Target, the papillomavirus E6 protein: MAEVCPVRLDDFCNYYCVSLFDLSLPCIFCKFICDLQDLASFHLKRLSIVWRSGNPFICCRKCVRLSALYEAENYCVCVVKASALEGLLHKSLQSITIRCLCCYQLLDLCEKLDCCVRDENFSLVRGTWRGPCRTCISK

Starting design, an 88-residue minibinder: NSFEEPVKDVVDEMLNPGEKEPVDKELQARYLMSLMRREIKGASSKKEAKRIIKRYLPGRPDLREKIEEIVFGGISFEREVEEARKLL

Predicted complex (target, then binder):
């Protein structure tokens, strides 16, 4: 009988009746077991479990950063001024999903508005928008 | 050991397909061309104009080359937008 492969970490924990404290999932890229901070970060960023041959993988914080930078460098379609994005999409900034260019953290409204004030850019990377989160903007 | 997983496939699965924003391609093309033209108007050379275009289109040299042909082709802005829309 085919089983559902949960893609959200909380759904995975509920389905298999396990705690995050006891969970040992490997990173899809480096294959090392992710620690609790990696698991928490993966969940809070709303990233989805990657299933391979029936085995669940997540992505540790280091590999999240490396893959995000790789994607930005290789697949950026266009770059626009942050202040121009609402007009481009006919949506409010609050309703536009933007992830951090470097770490995939979801930007909150304050971070999006700060990008506008700072005259920062948003990048379109393979159908999703990227910008700097507060942690990464501090360069 | 060699590279085992394509980054592109992993990222697609991690980020949820539903996060992609539907974009009105005509409006996107019009706004993008308007922004590039505004900056290119201030450029002192064709080389500088190409650098401006590269800044807007950093990851797609094939697309960048075609956009350069559009920008330098001497056609009306409305035609530029139409041609850009086909490429995006």
């Amino acid at each position: 009988m085919a089983e559902v492969c949960p893609v959200r970490l909380d759904d995975f924990c509920n389905y298999y009746c396990v705690s995050l404290f006891d969970l040992s999932l490997p990173c899809i890229f480096c294959k090392f077991i992710c620690d609790l901070q990696d698991l928490a970060s993966f969940h809070l960023k709303r990233l989805s479990i990657v299933w391979r041959s029936g085995n669940p993988f997540i992505c540790c914080r280091k590999c999240v950063r490396l893959s995000a930078l790789y994607e930005a460098e290789n697949y950026c379609v266009c770059v626009v001024k942050a202040s121009a994005l609402e007009g481009l999409l006919h949506k409010s900034l609050q309703s536009i999903t933007i992830r951090c260019l470097c770490c995939y953290q979801l930007l909150d409204l304050c971070e999006k508005l700060d990008c506008c004030v700072r005259d920062e850019n948003f990048s379109l990377v393979r159908g999703t928008w990227r910008g700097p989160c507060r942690t990464c903007i501090s360069k | 050991n060699s590279f085992e997983e394509p980054v592109k496939d992993v990222v697609d699965e991690m980020l949820n397909p539903g996060e992609k924003e539907p974009v009105d391609k005509e409006l996107q093309a019009r706004y993008l061309m308007s922004l590039m033209r505004r900056e290119i108007k201030g450029a002192s050379s064709k080389k500088e104009a190409k650098r401006i275009i590269k800044r807007y289109l950093p990851g797609r040299p094939d697309l960048r080359e075609k956009i350069e042909e559009i920008v330098f082709g001497g056609i009306s802005f409305e035609r530029e937008v139409e041609e850009a829309r086909k490429l995006l």

The site had three parts. Binder helix 1 lay across target I28, F29, V50 and Y70 and formed salt bridges with target R52 and R126. The following loop ran past target K91, T97, R99 and G127. Binder helix 2, the end of helix 3 and the loop after it met the target stretch from C76 to H90. All structures and effects on binding described here were computed rather than measured.

Round 1 introduced R55V into the starting binder, and predicted affinity increased sharply. At this helix 3 position, both arginine and valine only grazed target V79, so direct contacts did not explain the gain. Elsewhere, binder Q28 met target C78, binder Y31 hydrogen-bonded to the backbone of target K81, and binder Y56 settled against that lysine. Removing a positive charge may have let this face of the binder sit closer to K81. The variant became the incumbent.

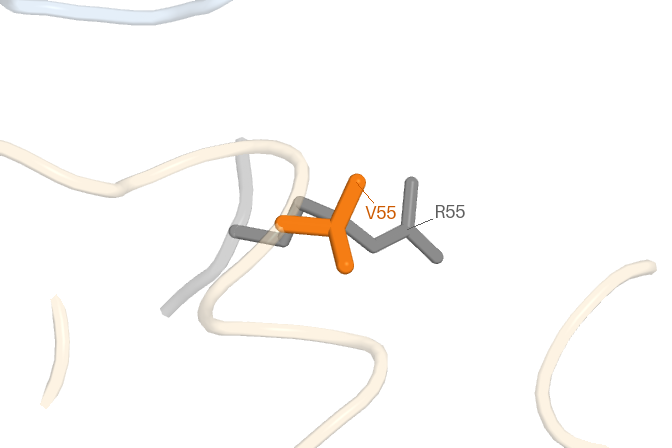
R55V, with no target residue near enough to draw; close-ups show the old side chain in gray, the new one in orange and target residues in blue. Dashes in these pictures mark polar contacts in a single prediction; the text counts only contacts that most of the models share.

Round 2 tried D12P, which was computed to be strongly unfavorable. The aspartate in helix 1 had formed a salt bridge with target R126, whereas the proline variant could not be placed reliably on the target. Proline lacks both the charge and the backbone NH that a helix uses, and either loss could have contributed.

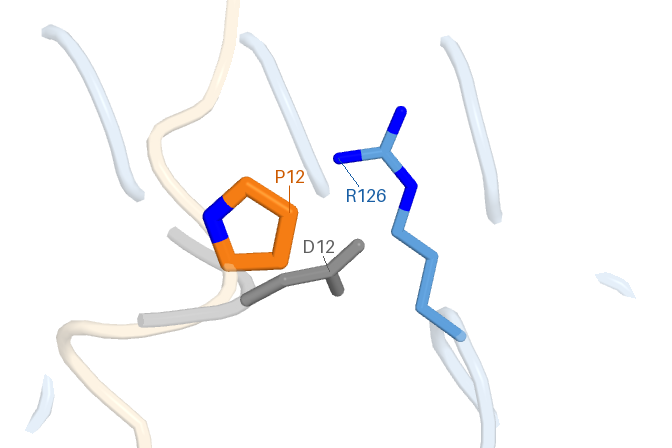
D12P, shown with target R126.

Round 3 combined L57F and R60M, and the modelled interface improved. Both positions lay in the loop after helix 3. Phenylalanine rested on target C78 as leucine had. Arginine had only brushed target N74 and C76, while methionine packed against Y75, C76 and V77, a patch that plausibly suited an uncharged side chain. Binder Y56 lost its contact with target K81. Neither mutation was tested alone, so the credit stayed with the pair, and both joined R55V in the incumbent.

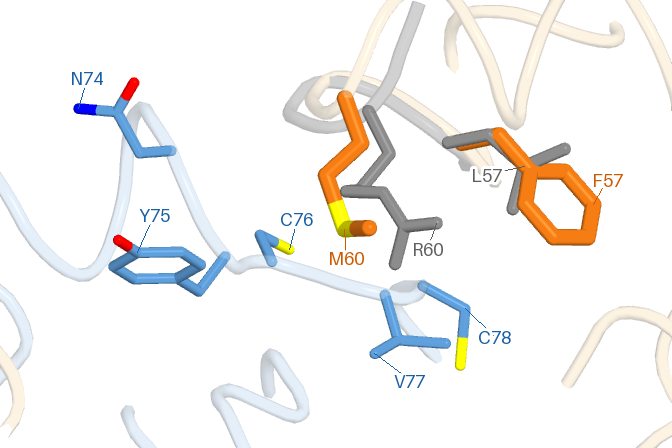
L57F and R60M beside target N74, Y75, C76, V77 and C78.

In round 4, N1Q left computed binding essentially level. The binder's N-terminal asparagine had made only glancing contact with target K31, and glutamine found no stable partner, as might be expected at a chain end on the edge of the site. The incumbent was kept.

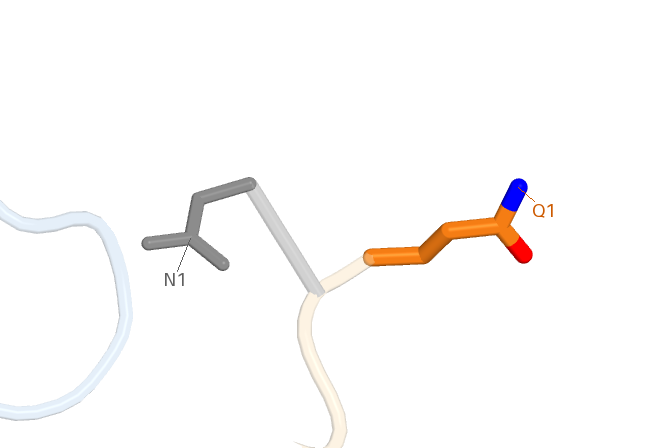
N1Q, with the old binder laid onto the new pose and no target residue near enough to draw.

Round 5 tested E21I, and computed binding went down steeply. From the loop after helix 1, the glutamate had made a salt bridge with target K91, a hydrogen bond to the T97 backbone and a backbone-to-backbone bond with G127, while lying against L89, I96 and W129. Isoleucine offered only packing against target K91 and I96. Binder V23 and L27 also came away from target L88, and new contacts elsewhere did not compensate. The glutamate's polar network probably anchored the loop.

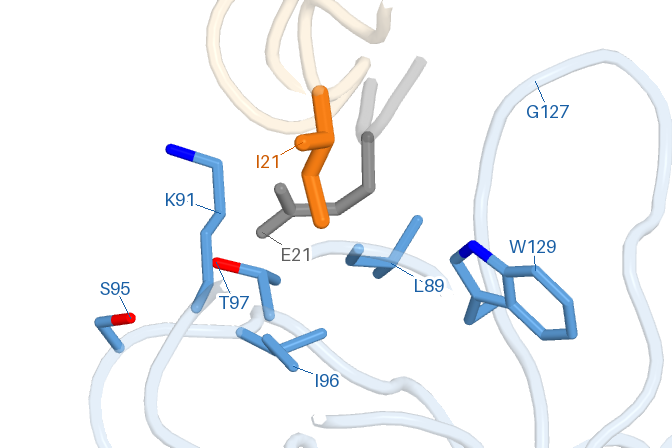
E21I among target L89, K91, I96, T97, G127 and W129.

P58V, in round 6, was strongly disfavored by the calculation. The proline after helix 3 had sat against target C76 and V79, but valine held no lasting contact and the binder shifted on the target. Far along the chain, binder K20 and E21 lost their hydrogen bonds to the backbones of target R126 and T97, respectively. The rigid ring may have set a loop shape that kept the wider interface aligned.

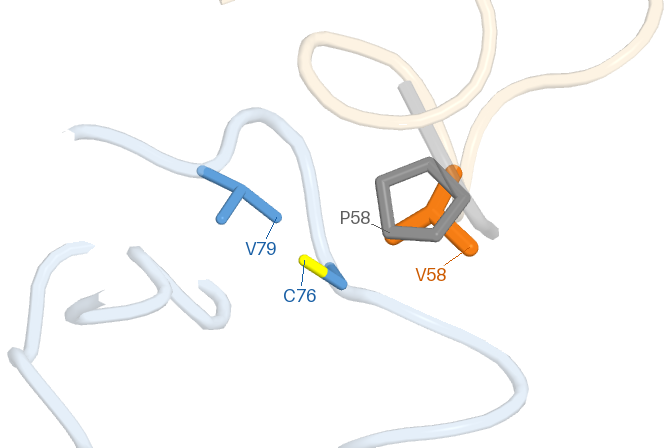
P58V, shown with target C76 and V79.

Round 7 brought V10W, with no appreciable change in predicted affinity. Tryptophan in helix 1 covered target I28 and F29, just as valine had. Binder E4 gained a hydrogen bond to target Y75, while binder E5 lost target I28 and R52 and binder V7 lost target Y70. The larger ring seemed to be accommodated by trading contacts, and it was not carried forward.

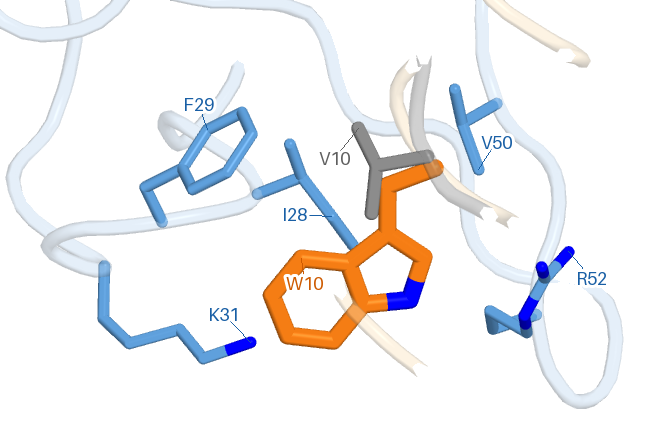
V10W near target I28, F29, K31, V50 and R52.

With E21Y in round 8, the modelled interface deteriorated severely. Tyrosine kept the backbone bond with target G127, hydrogen-bonded to the backbones of S95 and T97, and packed against K91, I96 and T97. Like isoleucine, however, it lost the K91 salt bridge and the contacts with target L89 and W129. The two results together suggested that the charge and fit of glutamate mattered, and that hydrogen bonding alone could not replace them.

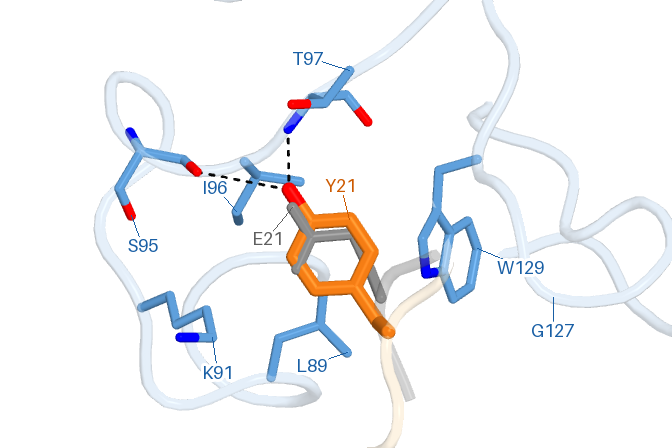
E21Y among target L89, K91, S95, I96, T97, G127 and W129.

Round 9 tried V11P, and predicted affinity decreased. Valine had leaned on target E71, whereas proline touched target I28. The start of helix 1 rearranged its contacts: binder V7 exchanged target Y70 for C63 and L66, and binder E5 lost its salt bridge with target R52. Distortion of the helix by proline was a likely cause.

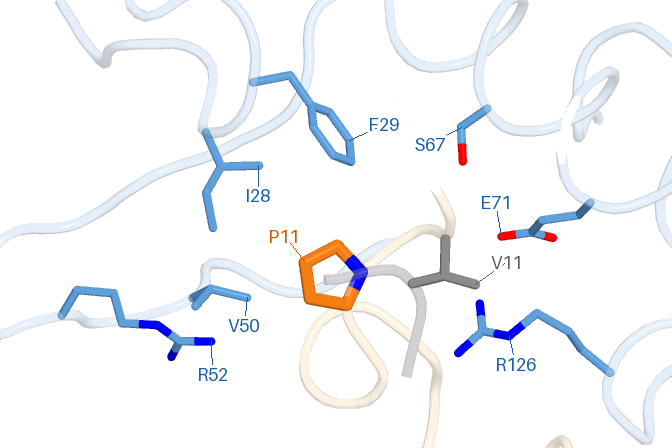
V11P with target I28, F29, R52, S67 and E71 among its surroundings.

In round 10, E19Y was computed to be highly unfavorable. This glutamate, in the loop after helix 1, had rested on target T97 and paired with the positive charge of target R99. Tyrosine preserved the T97 contact but could not supply the salt bridge. A new contact between binder M14 and target F42 did not offset the loss.

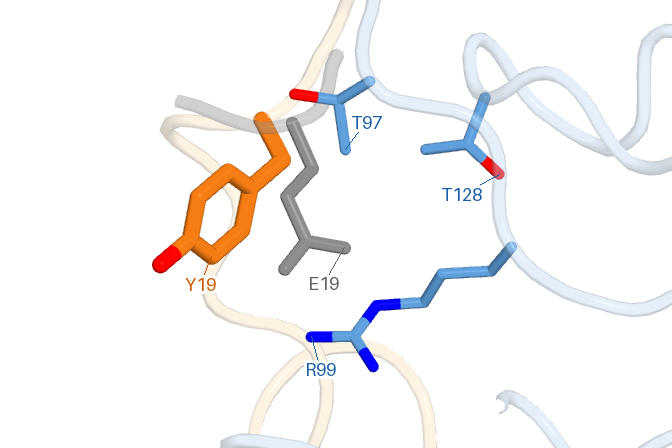
E19Y beside target T97, R99 and T128.

Round 11 tested E19Q, and computed binding went down sharply. Glutamine made no salt bridge with target R99 and only skimmed T97, although binder M14 again reached target F42. Because glutamine is close to glutamate in size and still polar, this was the cleaner comparison. It pointed to the missing negative charge as the problem common to both replacements, and E19 stayed in the incumbent.

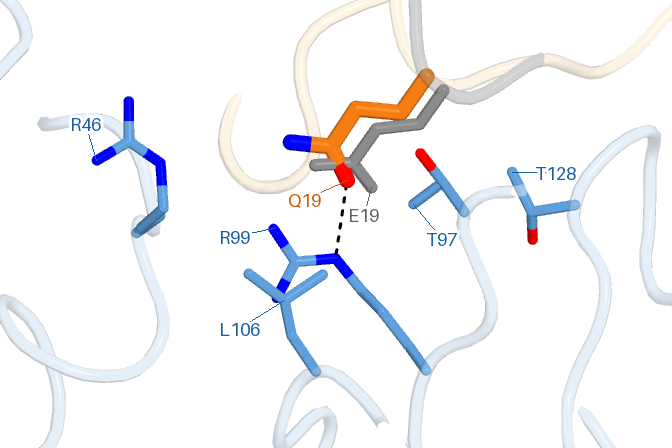
E19Q, shown with target R46, T97, R99, L106 and T128.

Round 12 paired K8D with M14H in helix 1, and the combination was disfavored by the calculation. Aspartate retained the lysine's contacts with target R126 and added packing and a hydrogen bond with target Y75. Histidine retained the methionine's contacts with target S48 and C59, added a hydrogen bond to the S48 backbone, and reached F42, V50 and I58. Binder V23 lost target L88, but the mostly richer contacts did not explain the outcome. Burying a polar ring among hydrophobic residues may have carried a cost, though the two mutations could not be separated.

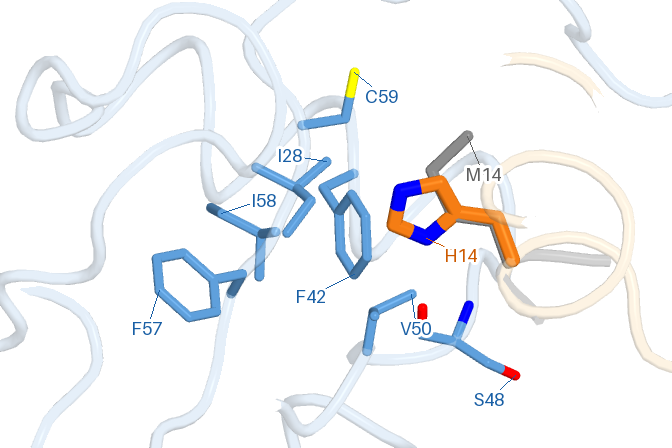
M14H among target I28, F42, S48, V50, F57, I58 and C59.

L15I, in round 13, was computed to be neutral. At this helix 1 position both isomers lay against target R99 and Y104, so the surface appeared indifferent to where the aliphatic side chain branched. The incumbent kept its leucine.

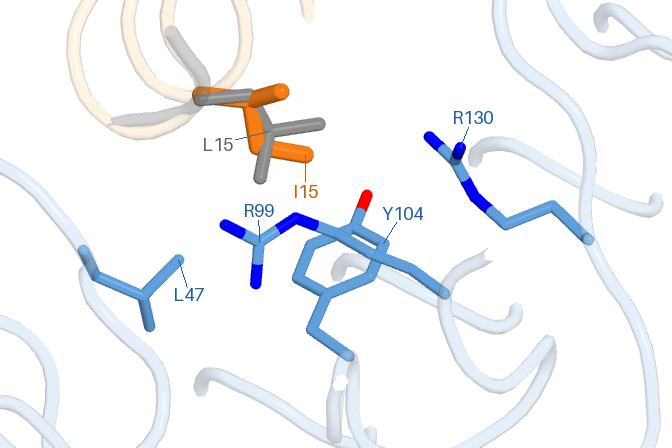
L15I near target L47, R99, Y104 and R130.

Round 14 combined Y31M and Y56L, and predicted affinity decreased greatly. In helix 2, Y31 had packed against target V80, A84 and L88 and hydrogen-bonded to the K81 backbone. Methionine lost that bond and lay against target L88, L89, L124 and W129. In helix 3, leucine preserved the backbone bond that Y56 had made with target V79. Farther away, binder E19 lost target T97 and R99, and binder K20 lost its bond to target R126. Repacking around helix 2 may have displaced that loop, but neither mutation could be blamed alone.

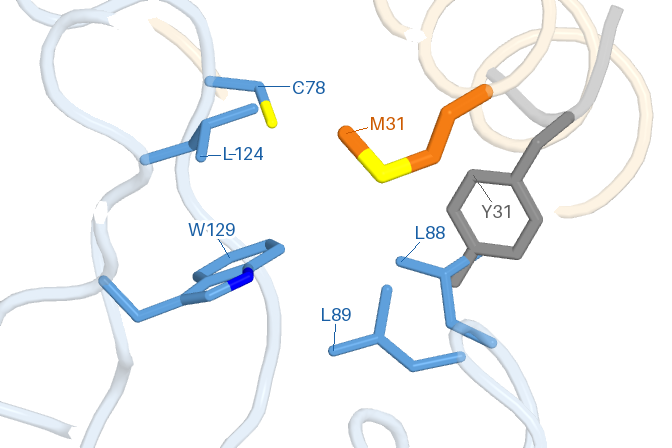
Y31M with target C78, L88, L89, L124 and W129, the old binder laid onto the new pose.

Round 15 tested Q28L, and computed binding went up. Both side chains reached from helix 2 to target C78, so no new partner accounted for the gain. The surrounding target surface, including V77, V80, L88 and L124, was hydrophobic, and leucine probably suited it better than an amide that must shed water to be buried. Q28L was added to the incumbent.

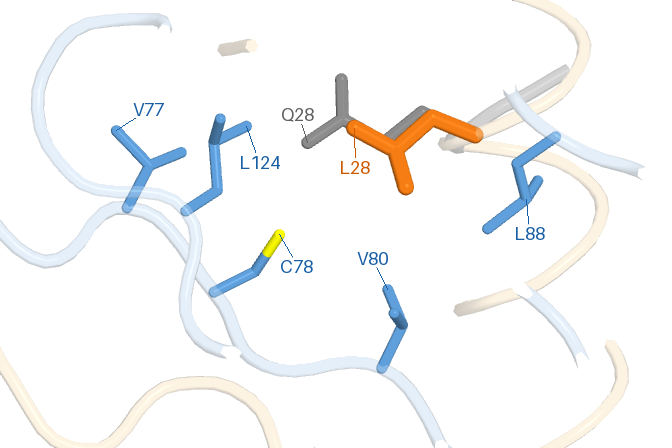
Q28L among target V77, C78, V80, L88 and L124.

In round 16, N16T and V55M together left predicted affinity about where it was. Just after helix 1, threonine gave up the asparagine's hydrogen bond to target S48 and barely reached that residue. Methionine, like valine, stayed at the fringe of target V79, and binder F3 picked up target F29. The result fitted the idea that losing arginine at position 55 had mattered more than gaining valine. Neither mutation was retained.

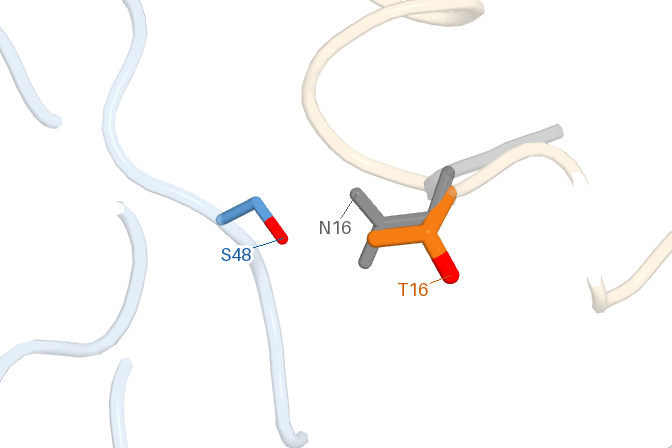
N16T beside target S48.

Round 17 tried N16S with M60Q, and the calculation showed no clear preference. Serine lost the hydrogen bond to target S48 and formed nothing steady in its place. Glutamine still touched target Y75, but replaced the methionine's packing on C76 and V77 with a hydrogen bond to the C76 backbone. Both loop positions seemed tolerant, unless opposing effects had cancelled. The incumbent stood.

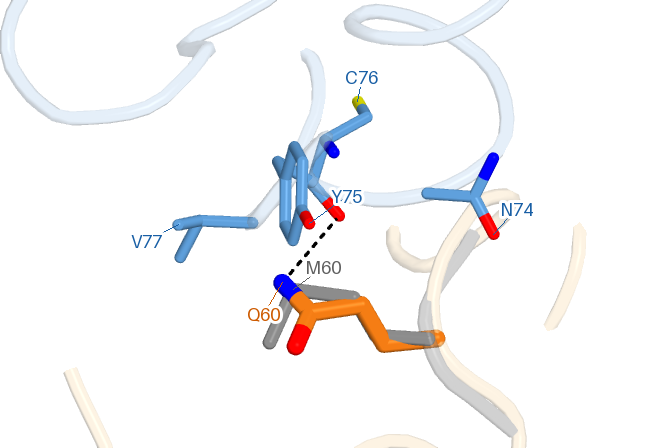
M60Q, shown with target N74, Y75, C76 and V77.

With F57H in round 18, computed binding held steady. Histidine lay on target C78 as phenylalanine had and added a hydrogen bond to the backbone of target V77. That bond may have balanced the cost of a more polar ring in this loop. The mutation was not adopted.

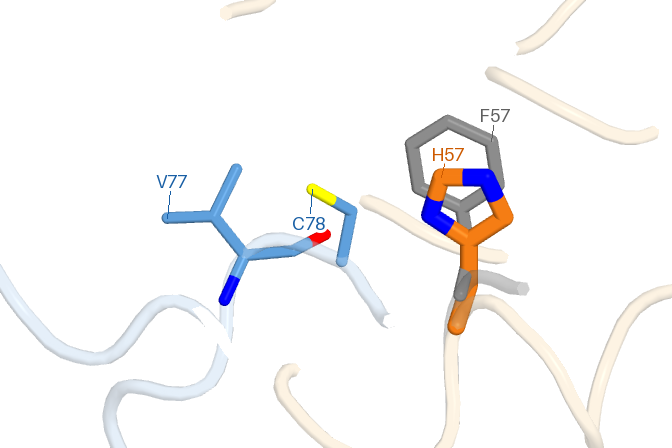
F57H beside target V77 and C78.

The best design overall was the incumbent from round 15, carrying Q28L, R55V, L57F and R60M. Its predicted affinity was far above that of the starting design, and its interface was modelled with confidence.

Final design: NSFEEPVKDVVDEMLNPGEKEPVDKELLARYLMSLMRREIKGASSKKEAKRIIKVYFPGMPDLREKIEEIVFGGISFEREVEEARKLL

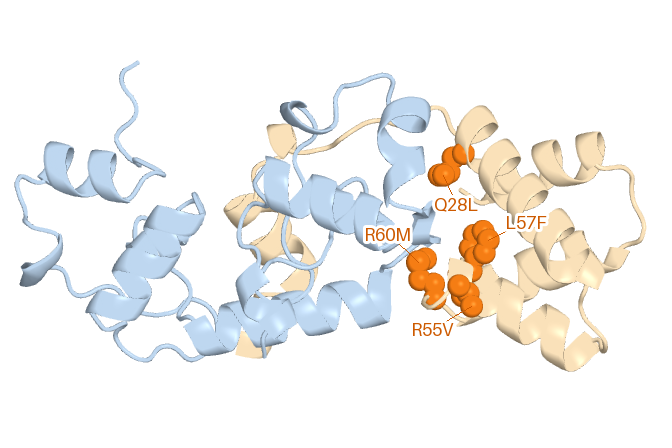
The whole final complex, with the target in pale blue, the binder in pale orange and the side chains that differ from the start as orange spheres.

The predictions favored a binder that met the target's basic residues with acidic side chains: E19 against target R99, E21 against target K91 and the nearby backbone, and probably D12 against target R126, although only proline was tried there. Along the target stretch from Y75 to L88 they favored uncharged, mostly hydrophobic binder residues. These were leucine at 28, proline at 58, valine or apparently methionine at 55, and a ring at 57 together with methionine or glutamine at 60, with the Y31 and Y56 pair left in place.

Hydrophobic residues at binder positions 10 and 15 supplied packing and tolerated the changes of shape tried, while positions 1 and 16 appeared to matter little. The changes to avoid, by these predictions, were removing the charge at 19 or 21, putting proline into helix 1, replacing the proline at 58, placing arginine at 55 and combining K8D with M14H. Added contacts alone were a poor guide to predicted affinity.